# Shaping a minibinder against an AsmA family protein

The target, an AsmA family protein or one domain of it: MNMTVGDLQFSFVGGKLTLKYASVSFNAGTFPNSLNGNLQVTPEDGVSLTSSEDDIKAAAKKKIQALIAEVPAKTTEV

The starting binder, 78 residues long: SNMIRSYQNALTEFEEKAEREPELRPLIVAAIRFVMRMLAVRIEEVGDRDPERRARLIRAYRRARRLLRRVERMIAAQ

Structure prediction before any mutation:
Amino acid sequence: MNMTVGDLQFSFVGGKLTLKYASVSFNAGTFPNSLNGNLQVTPEDGVSLTSSEDDIKAAAKKKIQALIAEVPAKTTEV
Amino acid sequence: SNMIRSYQNALTEFEEKAEREPELRPLIVAAIRFVMRMLAVRIEEVGDRDPERRARLIRAYRRARRLLRRVERMIAAQ
């Protein structure tokens, strides 16, 4: 799986400066048998201004796995 | 394109906050360095494949470096 860290947003709320989110795009496979998507990772996912790019990608991978696991059974019949 | 604009907007916010809120300057330094790390990774990833995009990334990196040096001078002058 190939991941790229994209957009960053920062927050200045309450006299603090924090990373609000980092956008991550991902792809796996090759057209036409590929999986592509985008998501945001936040401090709730364990990312911060001290995170490496690898830390951000690891948080994104974990979140992708969780989102896939949430797919309702009724959408997966057949 | 959205990524580069997002980083440029963040640098504008950092510049304004560094002027107005001196207590945030050390956090702003950390945030600028974080942005520079993400830009450096993307510059390496783009390589020679997209010279226009690479040039825009390098301009954003140079802006971030100039701002970093300026905020560091503000801290030293306090």
């Amino acid at each position: 799986m190939n991941m790229t860290v994209g957009d960053l947003q920062f927050s200045f709320v309450g006299g603090k400066l924090t990373l609000k989110y980092a956008s991550v795009s991902f792809n796996a496979g090759t057209f036409p048998n590929s999986l592509n998507g985008n998501l945001q990772v936040t401090p709730e996912d364990g990312v911060s201004l001290t995170s490496s790019e690898d830390d951000i990608k690891a948080a994104a991978k974990k979140k992708i796995q969780a989102l896939i696991a949430e797919v309702p059974a009724k959408t997966t019949e057949v | 394109s959205n990524m580069i604009r997002s980083y440029q907007n963040a640098l504008t916010e950092f510049e304004e906050k560094a002027e107005r809120e001196p207590e945030l300057r050390p956090l702003i330094v950390a945030a600028i360095r974080f942005v520079m790390r993400m830009l450096a990774v993307r510059i390496e990833e783009v390589g020679d494949r997209d010279p226009e995009r690479r040039a825009r990334l390098i301009r954003a990196y140079r802006r971030a470096r100039r701002l970093l040096r300026r905020v560091e001078r503000m801290i030293a002058a306090q």

The site combines target strands carrying L8, F10, F12 and L17, a target loop around L49 and S51, and a target helix bearing E53, I56 and K57. Helix 1 of the binder lies against the strands, while helix 2 spans all three regions.

All structures and binding effects here come from calculation, and only experiments could confirm them. Each design modifies the template, the best sequence up to that point. Residues belong to the binder unless marked as the target's.

## The strand surface and its borders

What does F14W/F34E do to the starting binder?

Prediction: It is strongly disfavored by the calculation. In the template, F14 meets target F10 and F12, and F34 nestles among target L8, F10, L19, L49 and I56. The variant cannot be placed reliably. Burying a carboxylate there is probably costly, though the larger tryptophan may contribute.

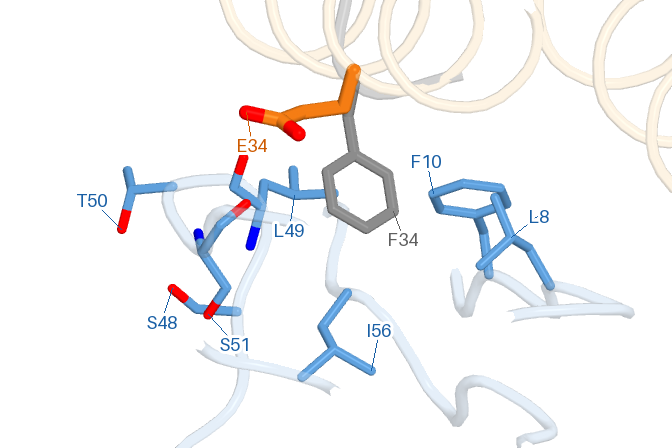
F34E overlaid on the template's pose near target L8, F10, L49 and I56, with the old side chain gray, the new one orange and target residues blue. Only one of the repeated predictions is pictured each time, with dashes for its possible hydrogen bonds; the text counts only contacts that most of the models share.

How does N2Y/I28V fare?

Prediction: The calculation disfavors it. N2, in a loop, only grazes target D7, whereas I28 in helix 2 rests against target L17. Valine may supply too little nonpolar surface, but the binding geometry becomes uncertain and neither substitution is isolated.

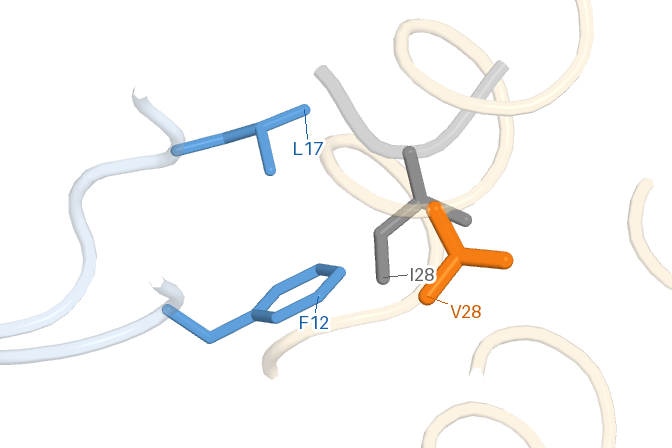
I28V beside target F12 and L17.

What follows from S6I/L27H?

Prediction: This pair is strongly disfavored, and no dependable complex emerges. Isoleucine lacks the hydroxyl with which S6 can hydrogen-bond to the backbone of target L8, and histidine puts a rigid, polar ring where L27 meets target L17. Either could matter.

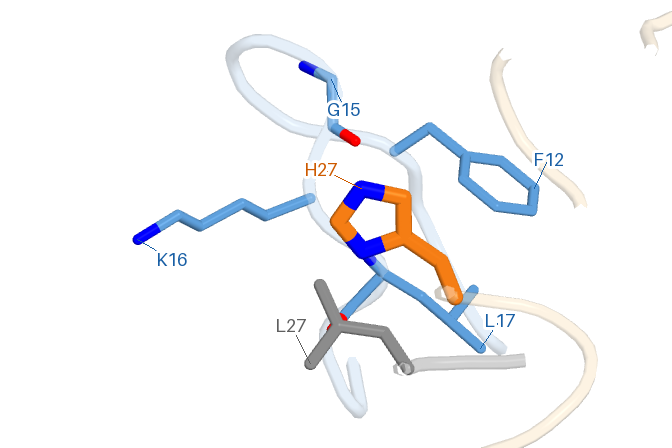
L27H with target F12, G15, K16 and L17.

And N2K/V35M?

Prediction: The design is disfavored. K2 remains at the fringe of target D7, and M35 touches target F10 as valine does, so the contacts leave the result unexplained.

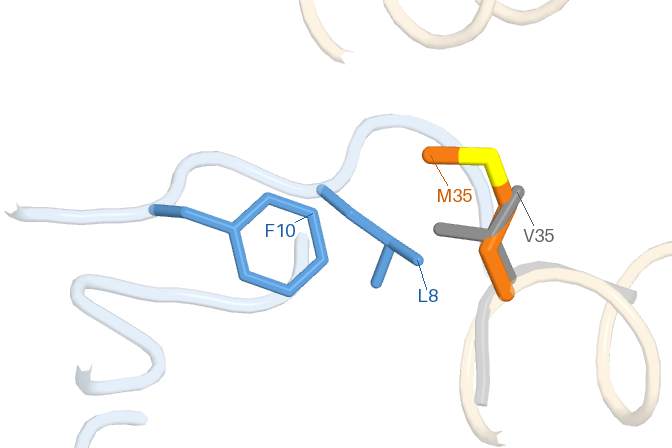
V35M near target L8 and F10.

What happens with V35I/V41G, both in helix 2?

Prediction: Strongly favored by the calculation, this design becomes the template. I35 keeps the contact with target F10, while G41 largely withdraws from target E53. Elsewhere, F14 gains target L17, L24 gains target K16 and A30 gains target L49, although S6 eases off target D7. A larger branched residue and a deleted side chain may together let the helix settle differently.

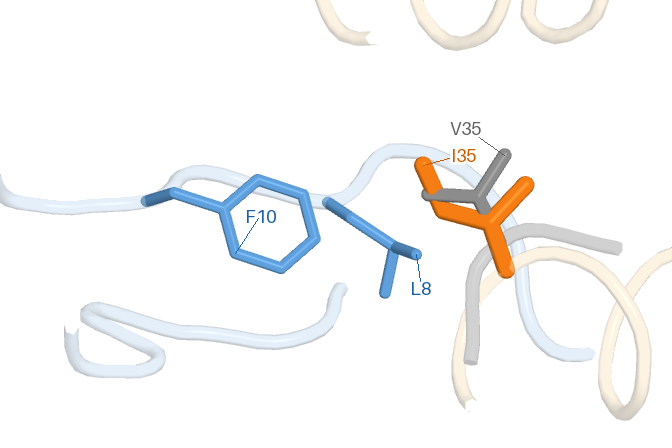
V35I near target L8 and F10.

## Around target F12

What does E13F do in helix 1?

Prediction: The substitution is disfavored. E13 lies against target F12, but F13 finds no lasting partner. F14 also loses target F12, and L24 loses target K16. The added ring may disturb its neighbors; placing aromatic residues close together does not ensure that they stack.

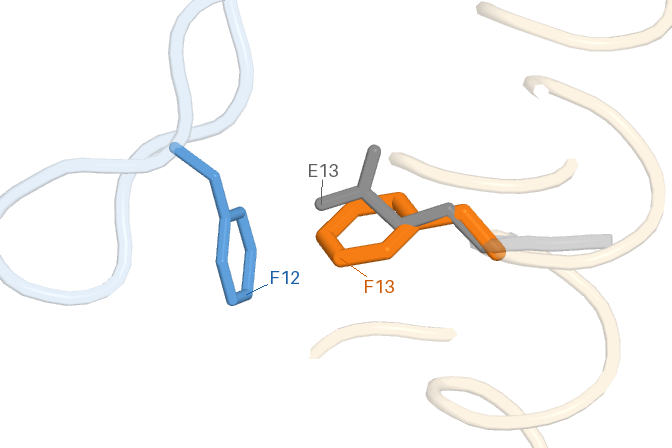
E13F beside target F12.

And K17R, a turn farther along?

Prediction: The calculation favors it, and R17 joins the template. Both side chains lean on target F12, and L27 gives up a contact with target K16. Arginine's flat guanidinium group may suit the aromatic face better than lysine's amine, although the contacts alone do not show why.

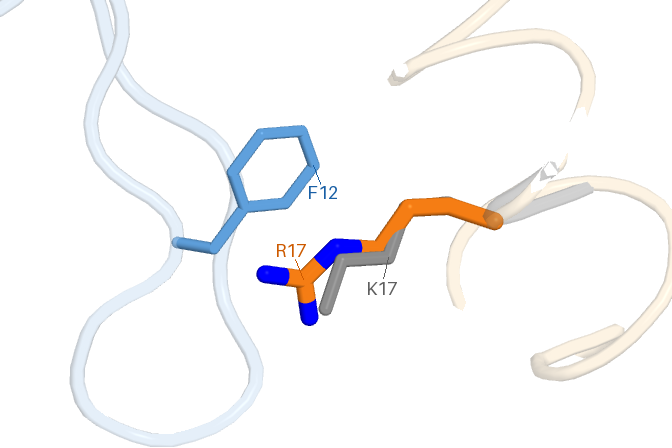
K17R beside target F12.

Where does F14L/I28V lead?

Prediction: It is strongly disfavored. L14 retains target F12 and L17 but no longer reaches target F10, while V28 still meets target L17. L24 loses target F12, A31 loses target L17, and R42 loses its hydrogen bond to the backbone of target V5. Shrinking both residues plausibly loosens the wider interface.

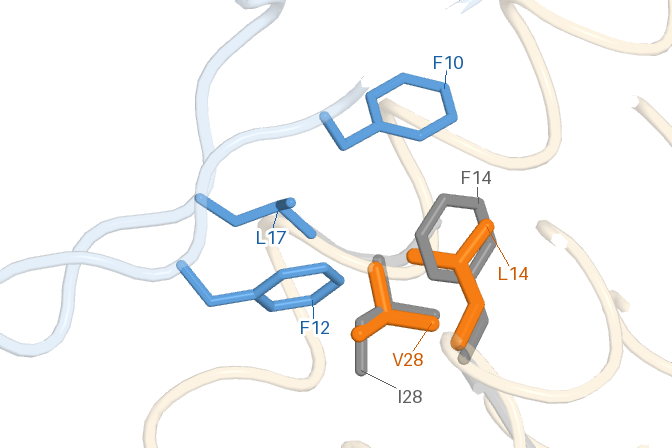
F14L/I28V among target F10, F12 and L17.

## Along binder helix 2

What is the effect of M38R/R42D?

Prediction: The calculation strongly disfavors the pair. In the template, M38 touches target V5 and E53, while R42 lies along target T4 and bonds to the backbone of target V5. The variant has no trustworthy placement. Aspartate cannot donate that hydrogen bond, and arginine may fit poorly into methionine's partly nonpolar surroundings.

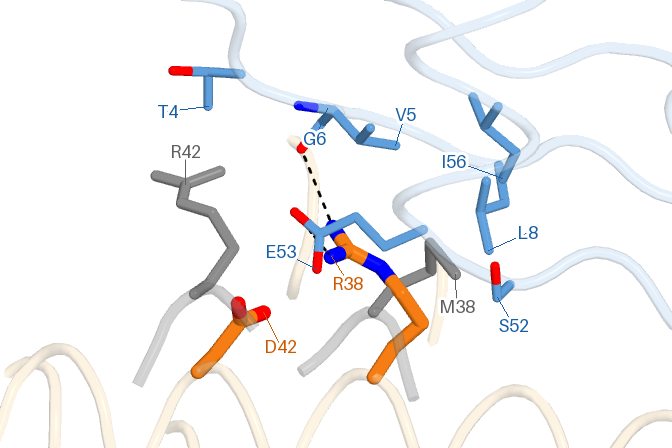
M38R/R42D with target T4, V5, E53 and I56.

How does L27S/A31G compare?

Prediction: It is favored, and both substitutions carry forward. S27 keeps contact with target L17, hydrogen-bonds to its backbone and also meets target K16. G31 surrenders most of alanine's contact with target F10, L17 and L49. L24 gains target G15, I28 shifts from target L17 to target F12, and S6 loses its bond to target L8. Smaller residues may let the helix approach the strand's backbone, though their separate effects are unknown.

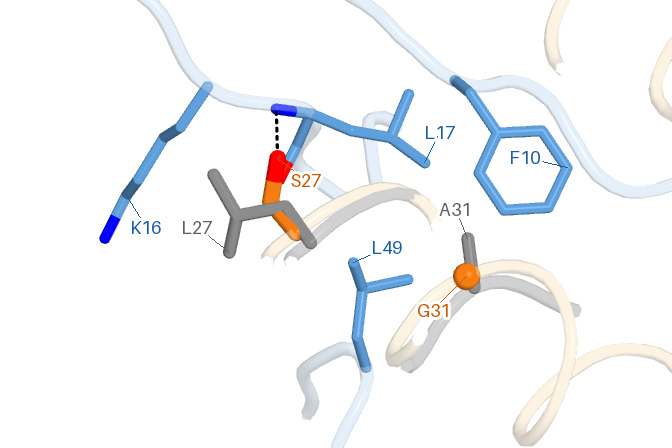
L27S/A31G with target F10, K16, L17 and L49.

What about S27V/R37H?

Prediction: This design is disfavored. V27 still touches target L17 but loses the backbone bond and the contact with target K16. R37 hydrogen-bonds to the backbone of target L49 and S51, whereas the shorter H37 makes no consistent contact. Losing polar anchors on both strand and loop is a likely cause.

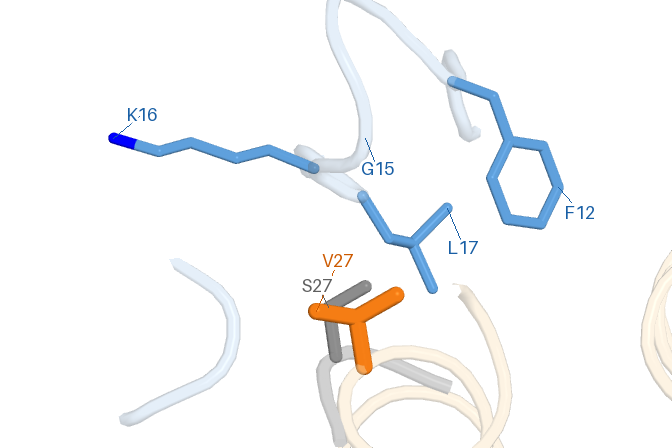
S27V with target F12, G15, K16 and L17.

## The strands facing binder helix 1

What comes of Y7F/I28A?

Prediction: The calculation disfavors it. Without its hydroxyl, residue 7 loses the hydrogen bond to the backbone of target G6 and sits against target L8 and F10. A28 falls short of target F12. S6 gains hydrogen bonds to target D7 and L8, apparently too little compensation.

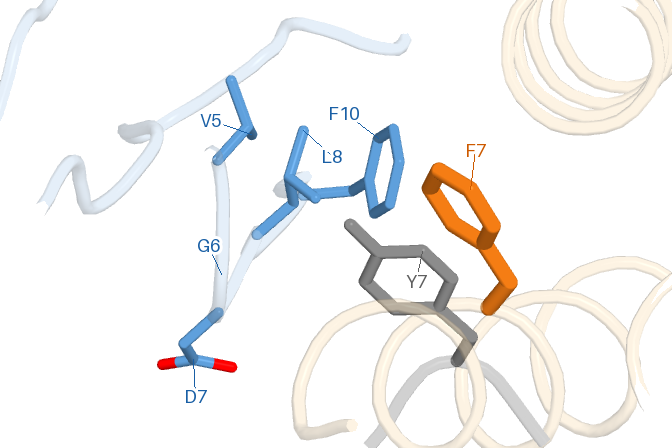
Y7F with target G6, D7, L8 and F10.

How does the template respond to E13A/R17W?

Prediction: The change is disfavored. W17 reaches target L17 as well as target F12, but A13 and F14 both lose target F12, and L24 loses target G15 and K16. The bulky indole may win its contact at its neighbors' expense.

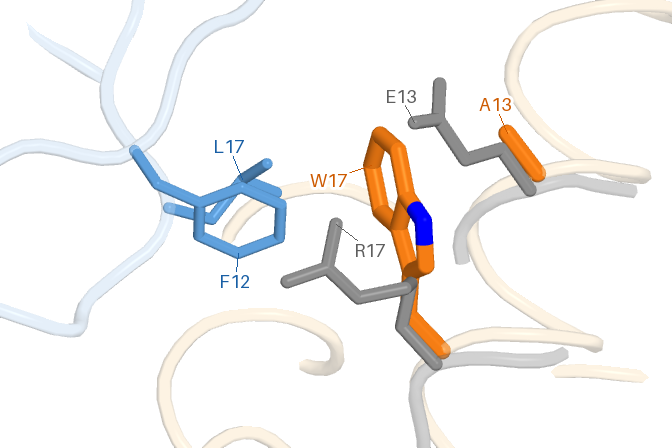
E13A/R17W near target F12 and L17.

And E13R/R17N at the same positions?

Prediction: It is neither favored nor disfavored, so the template stays. R13 only skims target Q9, F10 and F12, while N17 maintains contact with target F12. F14 loses target F12 here too, so that loss alone is unlikely to explain the earlier outcomes.

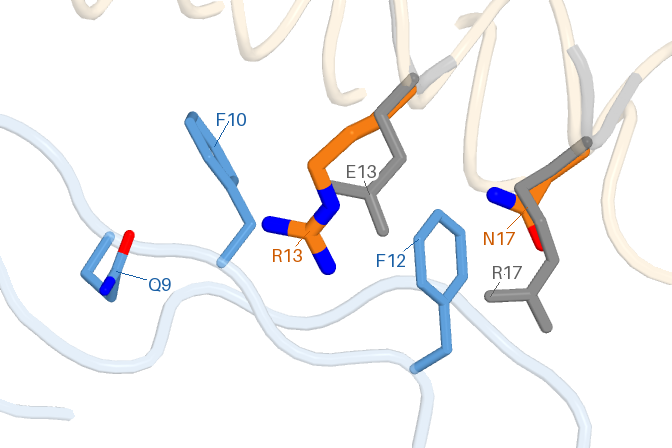
E13R/R17N near target Q9, F10 and F12.

## The target's loops, helix and adjoining strands

What does S6A/R37M bring?

Prediction: The pair is disfavored. A6 drops serine's faint contacts with target D7 and L8. M37 touches target S52 but cannot reproduce arginine's bonds to the backbone of target L49 and S51, and F34 loses target S51. Together with the R37H design, this suggests that a long hydrogen-bond donor matters here, though neither design isolates it.

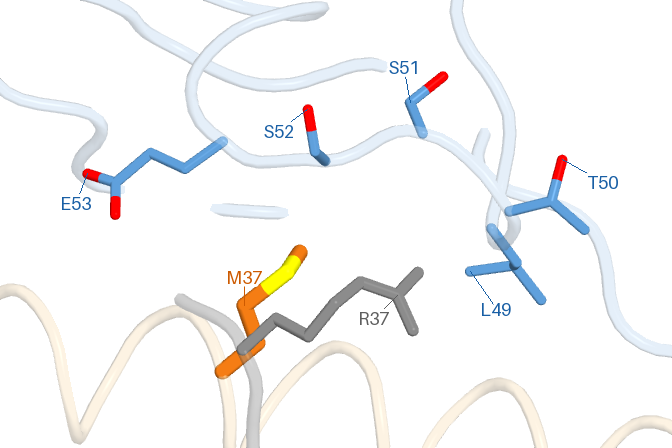
R37M beside target L49, T50, S51 and S52.

How does M38Q/E45K turn out?

Prediction: It is disfavored by the calculation. Q38 only brushes target V5, E53 and I56, against which methionine rests. K45 removes the like-charge pairing with target E53 and hydrogen-bonds to target N2, M3 and T4, but sacrifices a salt bridge to target K57. The lost packing and ion pair may outweigh the new bonds.

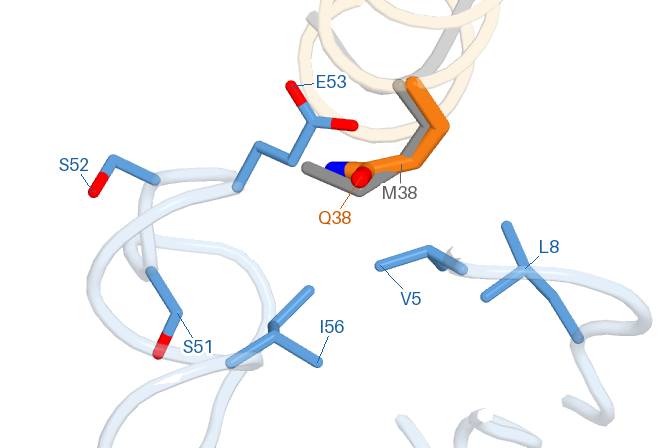
M38Q among target V5, L8, E53 and I56.

What of F14L/M38E?

Prediction: The design is strongly disfavored, with no reliable bound arrangement. Leucine removes the ring spanning target F10, F12 and L17. Glutamate would put a negative charge beside target E53 and the nonpolar target V5 and I56. Both changes plausibly hurt.

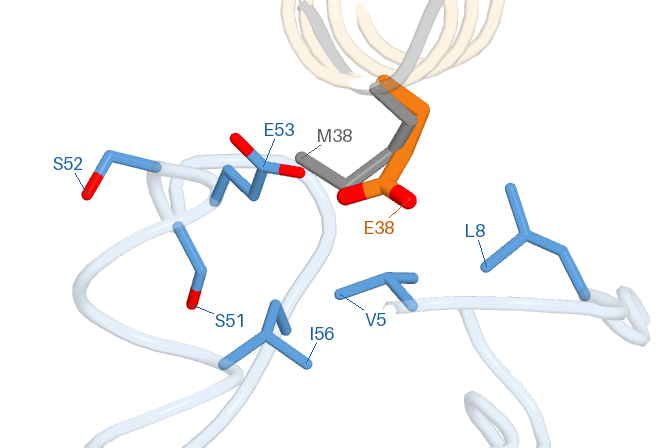
M38E overlaid on the template's pose near target V5, L8, E53 and I56.

What happens with E13A/E23K?

Prediction: The calculation is essentially indifferent, and the template is retained. A13 lets go of target F12, while residue 23 stays at the margin of target G15 with either charge. Both positions appear peripheral.

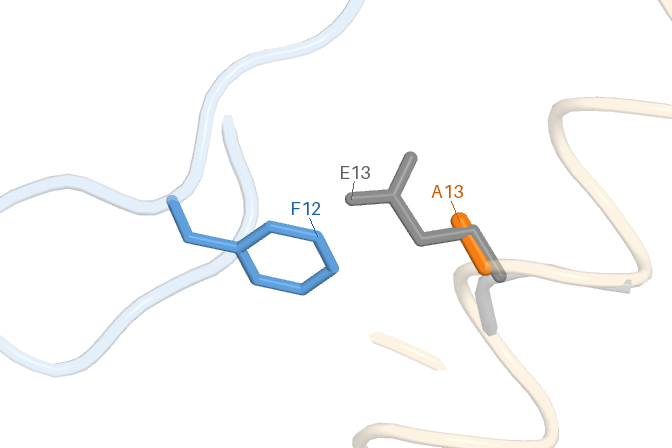
E13A beside target F12.

## The interface as a whole

The best design overall carries K17R/L27S/A31G/V35I/V41G. It is strongly favored over the start, and its interface is predicted with confidence.

Its sequence: SNMIRSYQNALTEFEERAEREPELRPSIVAGIRFIMRMLAGRIEEVGDRDPERRARLIRAYRRARRLLRRVERMIAAQ

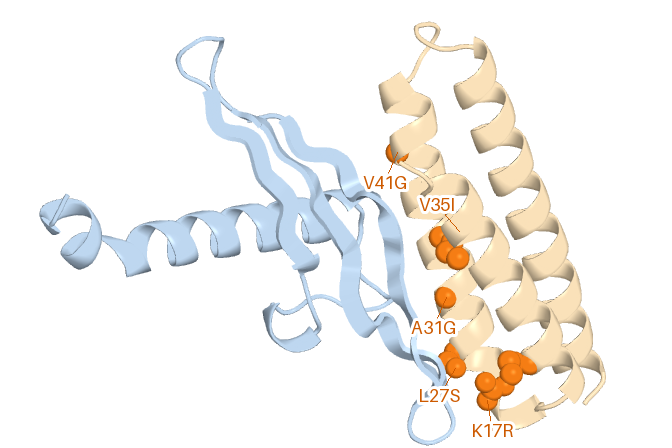
The final complex, with the target pale blue, the binder pale orange and side chains that differ from the start as orange spheres.

What, then, does this target want? The predictions favor a nonpolar center: phenylalanines at 14 and 34 over the target's strands, isoleucines at 28 and 35 against target F12 and F10 respectively, and methionine at 38 by target V5 and I56. Around it, they favor side chains that hydrogen-bond to the target's backbone, namely Y7, S27, R37 and R42, and they prefer arginine to lysine at 17. Glycine is accommodated at 31 and 41, while 13 and 23 allow some variation.

The predictions argue against charge at 34, charged or polar residues at 38, smaller side chains at 14 and 28, bulky aromatics at 13 and 17, and removal of those hydrogen-bond donors. Most of these preferences come from paired substitutions, so assigning them to single positions remains an inference.